# Side-chain replacements in a minibinder against a Kitasatospora pyrophosphatase

The target is a pyrophosphatase from Kitasatospora, and the sequence used may represent just one of its domains.

Target sequence: MTNVEKAQCAADHAALNLASVFRVLNVESGVPQAEANELASAQLIGELMGLSDGLRLTPDEAAGELLRSLAALSAILFGELAALTGKSIEDLIQFRRMEVTYKGSGPALE

The site is mostly helical, with a hydrophobic center flanked by polar and acidic side chains. Facing it is a 71-residue minibinder. All structures and outcomes here are computational predictions, and none comes from an assay.

Starting binder: SKKELRKELKKRLVEFFKENQDKDPDEIRENFEDFKEELKEEFGDFDDEDDRLLEIMFELTLAAFEYLKNR

Co-folded model of the target and the binder:
């Protein structure tokens, strides 16, 4: 495995670790706000430190790899959801766009 | 060693956020500058890489706090 592939693999694991912890931060989990904040900060700090330290990446490179990995993970998850629901990825993304717009400023657009 | 310094920085930054989590963002930013100065007095000046890492971890964690306030 090349150094680039090792960095990508490590960032993919970091993204999955973040997703795992952030799943328990959902309000339905019942975790108190202070505990949720502590778990999130510890995980974010730990994953970024681990990528930078373990792979000889600059901090900006480590953050970039993590961002790339989270974007790729989101795309993978939309693809899996499309397969499970029978909807197109574009429709699923558009539904999320409407939710974001509604929450921030008003009713979802058609 | 650098590995041991980073382990201590990780521990201290986690504790910093635990102590500051319910403060407004502007106060947290001011406290972070004091926090960095205290660390520099204790461990000496950081190299540019460690200073940048602290800044990135701080900004991302602060953004997460803002997001979680609306959880």
């Amino acid at each position: 495995m090349t150094n680039v592939e090792k960095a990508q693999c490590a960032a993919d694991h970091a993204a999955l670790n973040l997703a795992s912890v952030f799943r328990v931060l959902n309000v339905e989990s019942g975790v108190p706000q202070a505990e949720a904040n502590e778990l999130a900060s510890a995980q974010l700090i730990g994953e970024l430190m681990g990528l930078s330290d373990g792979l000889r990446l600059t901090p900006d490179e480590a953050a970039g790899e993590l961002l790339r990995s989270l974007a790729a993970l989101s795309a993978i998850l939309f693809g899996e959801l499309a397969a499970l629901t029978g909807k197109s990825i574009e429709d699923l993304i558009q539904f999320r766009r409407m939710e974001v717009t509604y929450k921030g400023s008003g009713p979802a657009l058609e | 060693s650098k590995k041991e310094l980073r382990k201590e920085l990780k521990k201290r930054l986690v504790e910093f956020f635990k102590e500051n989590q319910d403060k407004d963002p502007d106060e947290i930013r001011e406290n972070f500058e004091d926090f960095k100065e205290e660390l520099k007095e204790e461990f000496g000046d950081f190299d540019d890489e460690d200073d940048r890492l602290l800044e990135i971890m701080f900004e991302l964690t602060l953004a997460a706090f803002e997001y979680l306030k609306n959880r």

The binder docks through helices 1 and 3. Its L13, V14, L53, M57 and L60 cover the target's I45, L48 and M49, while its R6, K18 and R52 form salt bridges to the target's D53, E38 and D60, respectively. The end of helix 3 reaches the target's L25 and Q33. Each design modifies the parent, meaning the best binder so far.

## K69→Y

K69→Y scores below the starting binder. The lysine, late in helix 3, only grazes the target's Q33. With tyrosine there, the binder cannot be placed reliably, so contacts offer no explanation.

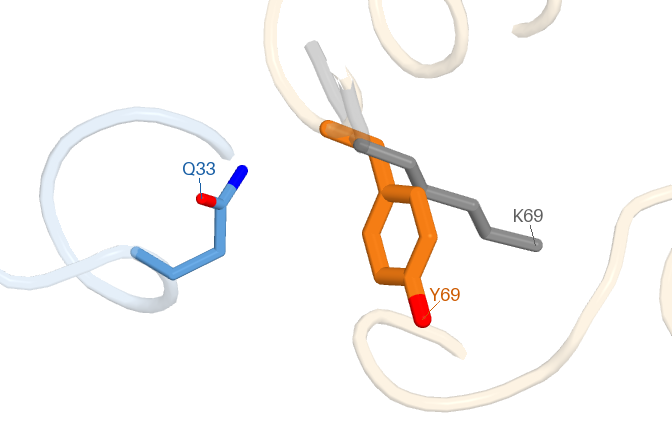
K69→Y beside the target's Q33, with the old side chain gray, the new one orange and target residues blue. The close-ups each come from a single predicted structure, whose polar contacts are dashed; the discussion ignores those that don't recur across predictions.

## M57→I

M57→I outperforms the parent in silico by a wide margin. In the middle of helix 3, methionine lies against the target's I45, L48 and M49; isoleucine keeps the latter two. Elsewhere, the binder's L9 reaches the target's M49 and its Y67 hydrogen-bonds to the target's N26, although its K10 loses contact. A shorter, stiffer hydrophobic side chain may let the helices seat better on this greasy patch. This design becomes the parent.

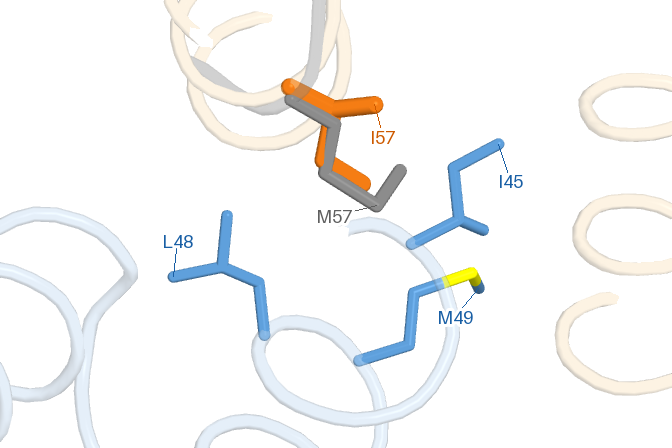
M57→I with the target's I45, L48 and M49.

## R52→W/L53→I

R52→W/L53→I, in helix 3, is predicted to be very damaging. Tryptophan still rests on the target's P59 but cannot make arginine's salt bridge to D60. Isoleucine keeps leucine's contacts with the target's M49 and P59 but loses S52. Either the missing charge or the altered branching could be responsible.

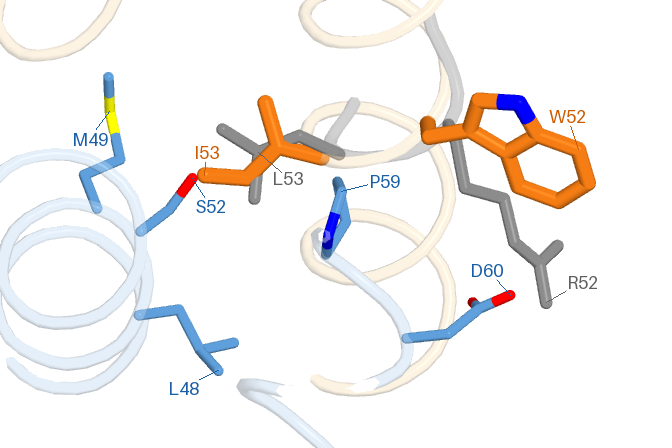
R52→W/L53→I with the target's L48, M49, S52, P59 and D60.

## F17→I/K18→M

The helix 1 pair F17→I/K18→M is inferior by the score. In the parent, F17 spans the target's S41 and I45, whereas isoleucine reaches only S41. Methionine stays against the target's E38 but lacks the charge for lysine's salt bridge. Both losses are plausible causes, and this design cannot separate them.

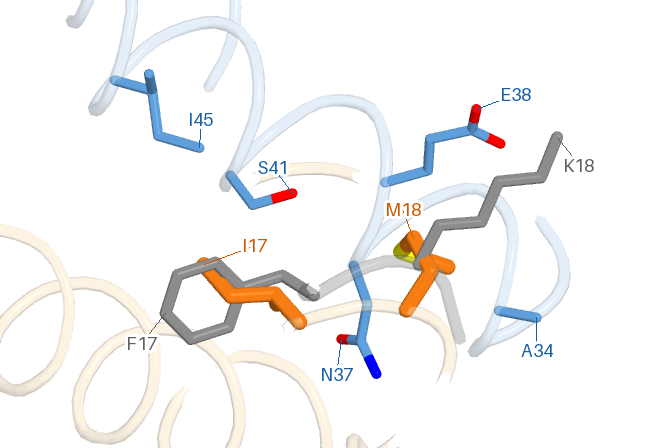
F17→I/K18→M with the target's A34, N37, E38, S41 and I45.

## Q21→S/Y67→W

Q21→S/Y67→W scores about level with the parent, which is retained. In the loop after helix 1, glutamine touches the target's A34 and N37 and hydrogen-bonds to N37; serine keeps A34 and bonds to N37 through backbone. In helix 3, tryptophan preserves tyrosine's contact with the target's F22 and trades the N26 hydrogen bond for packing.

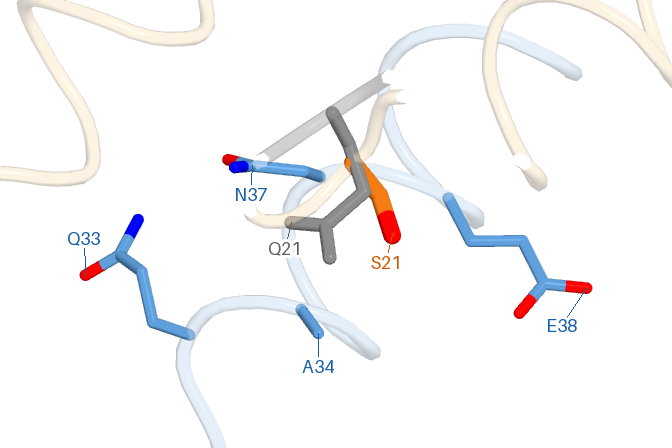
Q21→S with the target's Q33, A34, N37 and E38.

## K18→R/K69→Y

With K18→R/K69→Y, the design underperforms badly in silico. Arginine preserves the salt bridge to the target's E38, and tyrosine, like lysine, only skims Q33. Helix 1 does lose packing on the target's M49 and I45. The tyrosine is suspect from its earlier showing alone, but the arginine may contribute.

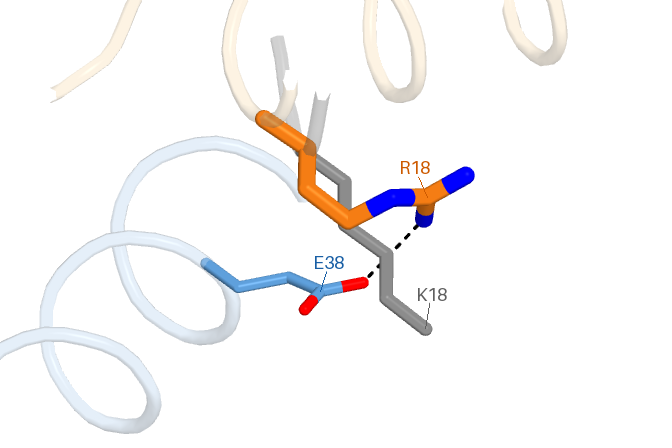
K18→R with the target's E38.

## F65→I/K69→R

F65→I/K69→R falls far below the parent in score. The phenylalanine in helix 3 lies across the target's N37 and S41, and isoleucine retains only N37. Arginine remains as marginal to the target's Q33 as lysine is. The lost ring is the more visible change, though the pair cannot establish the cause.

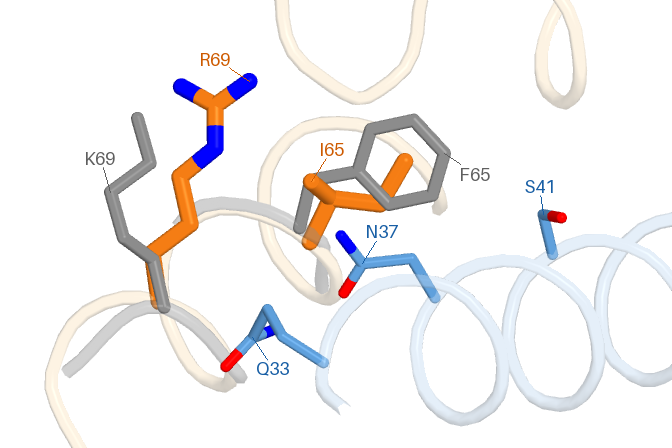
F65→I/K69→R with the target's Q33, N37 and S41.

## Y67→K/K69→P

Y67→K/K69→P is predicted to be severely harmful. Lysine gives up both of tyrosine's interactions, with the target's F22 and N26, and proline makes no lasting contact. The binder's neighboring L68 also leaves the target's A36. Proline lacks a backbone NH and may distort the end of helix 3, compounding the loss of the aromatic ring.

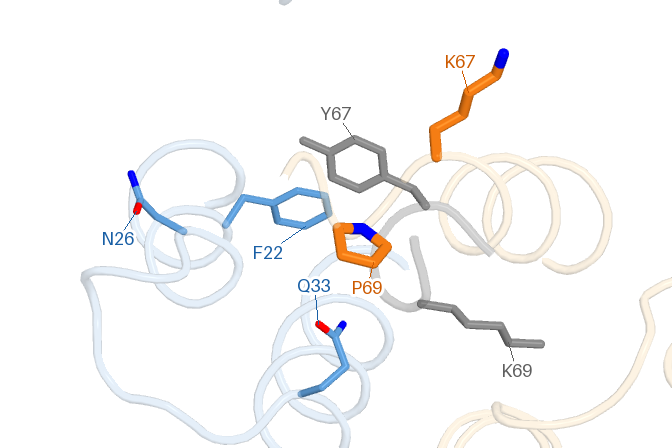
Y67→K/K69→P with the target's F22, N26 and Q33.

## F65→I

On its own, F65→I is far inferior by the score, enough to account for the F65→I/K69→R result. Isoleucine again touches the target's N37 but not S41, and helix 1 loses its packing on the target's M49 and its salt bridge to E38. A broad, flat ring probably covers this stretch of target helix in a way that a short branched side chain cannot.

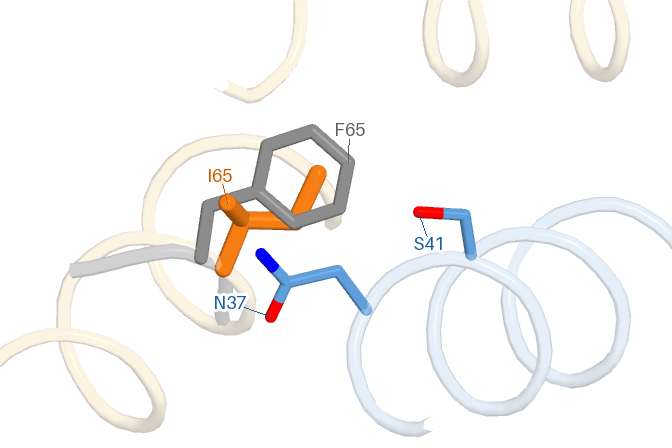
F65→I with the target's N37 and S41.

## A64→G/R71→W

A64→G/R71→W scores far below the parent. The alanine in helix 3 sits at the edge of contact with the target's F22 and L44, and the terminal arginine hydrogen-bonds to the backbone of the target's L25. No reliable docking emerges after the replacements. Glycine may loosen the helix, or tryptophan may fail to anchor the terminus.

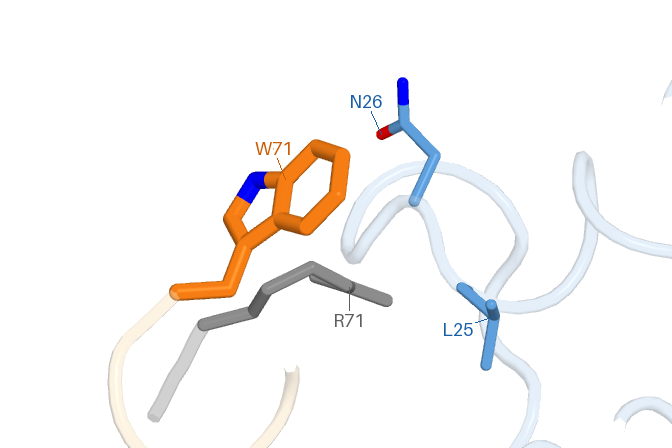
R71→W with the target's L25 and N26.

## Y67→W

Y67→W alone is predicted to be harmless but no improvement, so the parent stays. Tryptophan packs against the target's F22, as tyrosine does, without the hydrogen bond to N26. This suggests that the bond is dispensable when a large ring occupies the position.

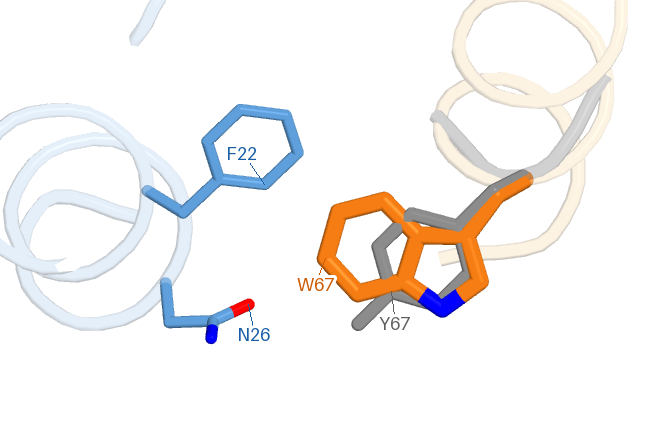
Y67→W with the target's F22 and N26.

## Q21→W/F65→Y

In silico, Q21→W/F65→Y greatly underperforms the parent. Tryptophan extends the loop's contacts to the target's Q33 but forfeits the hydrogen bond to N37. Tyrosine keeps the target's N37 and loses S41, just as isoleucine does. Two enlarged side chains may crowd each other around N37, but neither is isolated here.

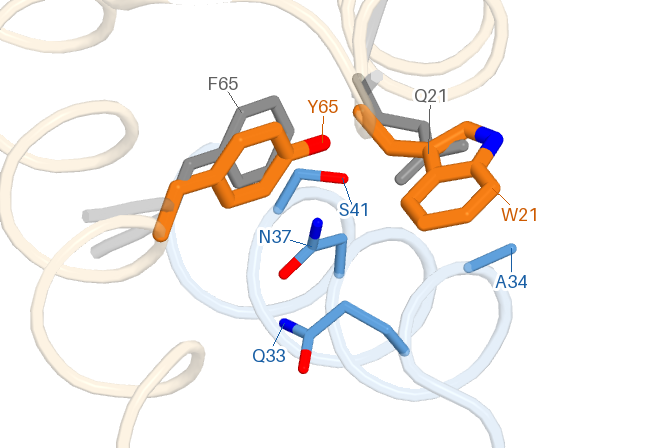
Q21→W/F65→Y with the target's Q33, A34, N37 and S41.

## Q21→S

The single replacement Q21→S is predicted to be tolerated, with essentially no change, and is not carried forward. Serine again touches the target's A34 and substitutes a backbone hydrogen bond for glutamine's bond to N37. Glutamine's length seems unnecessary while some polar link survives.

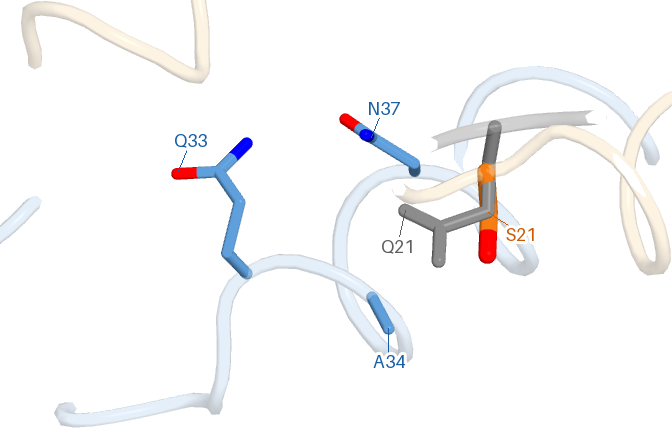
Q21→S with the target's Q33, A34 and N37.

## F65→Y/R71→W

F65→Y/R71→W is predicted to be highly damaging. It alters both the ring lying on the target's N37 and S41 and the arginine bonded to the target's L25 backbone. The resulting placement is too uncertain to read contacts from. Each replacement has now appeared in two poor pairs, but never alone.

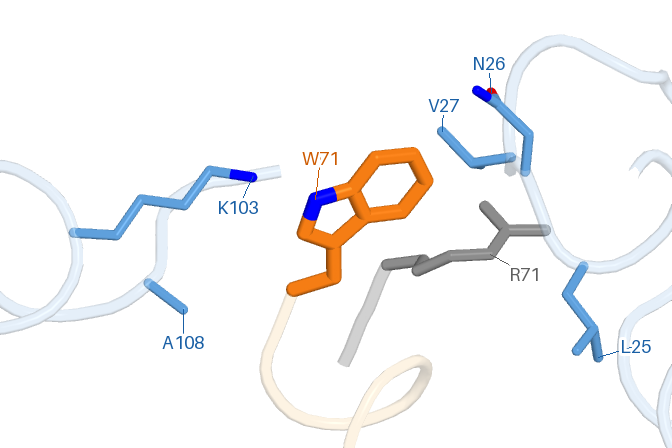
R71→W with the target's L25, N26, V27, K103 and A108.

## E8→K/F65→I

E8→K/F65→I scores below the parent, though less steeply than F65→I alone. Isoleucine once more misses the target's S41. Position 8, in helix 1, has no persistent target contact as either glutamate or lysine. The charge reversal may soften the penalty, but no direct interaction shows how.

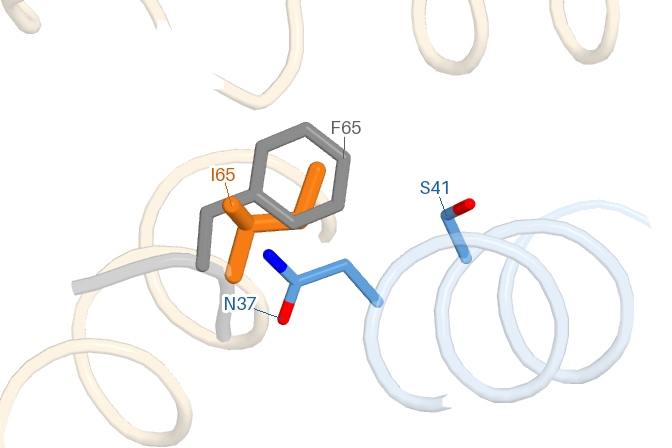
F65→I with the target's N37 and S41.

## D47→N/Y67→W

D47→N/Y67→W is superior by the score and becomes the parent. Tryptophan again rests on the target's F22 without tyrosine's bond to N26. Position 47, in the loop before helix 3, stays off the target as either residue. The binder's K10 and I57 gain the target's I45, while its V14 loses I45 and its L60 loses L48.

Since Y67→W alone is neutral, the comparison points to D47→N, at least alongside tryptophan. The contacts do not explain the gain. Removing a negative charge might settle the loop or reduce repulsion from the acidic target.

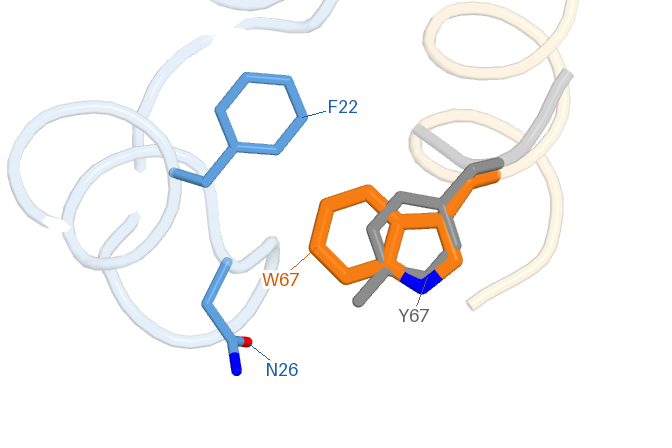
Y67→W with the target's F22 and N26.

## The resulting complex

The best design overall carries D47→N/M57→I/Y67→W. It scores far above the starting binder, and its interface is predicted with confidence.

Final binder: SKKELRKELKKRLVEFFKENQDKDPDEIRENFEDFKEELKEEFGDFNDEDDRLLEIIFELTLAAFEWLKNR

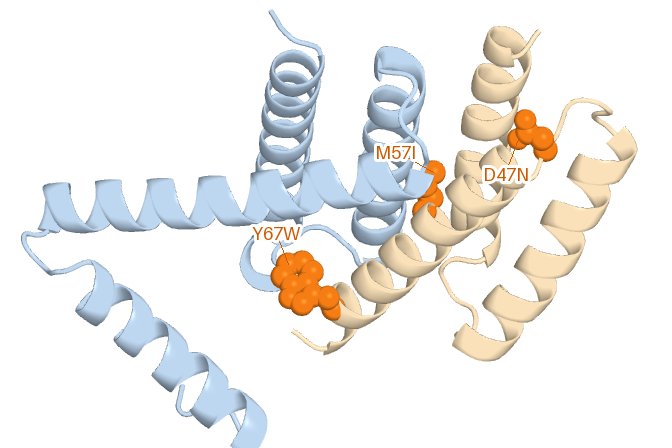
The whole final complex, with the target pale blue, the binder pale orange and side chains that differ from the start as orange spheres.

## What the target wants

The predictions favor a hydrophobic center on the target's I45, L48 and M49, supplied by the binder's L13, F17, L53 and I57. The clearest gain comes from isoleucine in place of methionine at 57. Phenylalanine is preferred at binder position 65, across the target's N37 and S41, and either tyrosine or tryptophan serves at 67, against the target's F22.

Around that center, the favored design keeps its basic R6 and R52 paired with the target's D53 and D60, K18 beside the target's E38, and R71 on the target's L25 backbone. Support for these is indirect, since none is replaced alone. Binder position 21 accepts glutamine or serine bonded to the target's N37, and neutral asparagine appears preferable to aspartate at 47.

The predictions argue most directly against isoleucine at binder position 65 and tyrosine at 69. Combinations that remove salt bridges, put glycine or proline in helix 3, or introduce tyrosine at 65 or tryptophan at 21 or 71 also score poorly and are best avoided.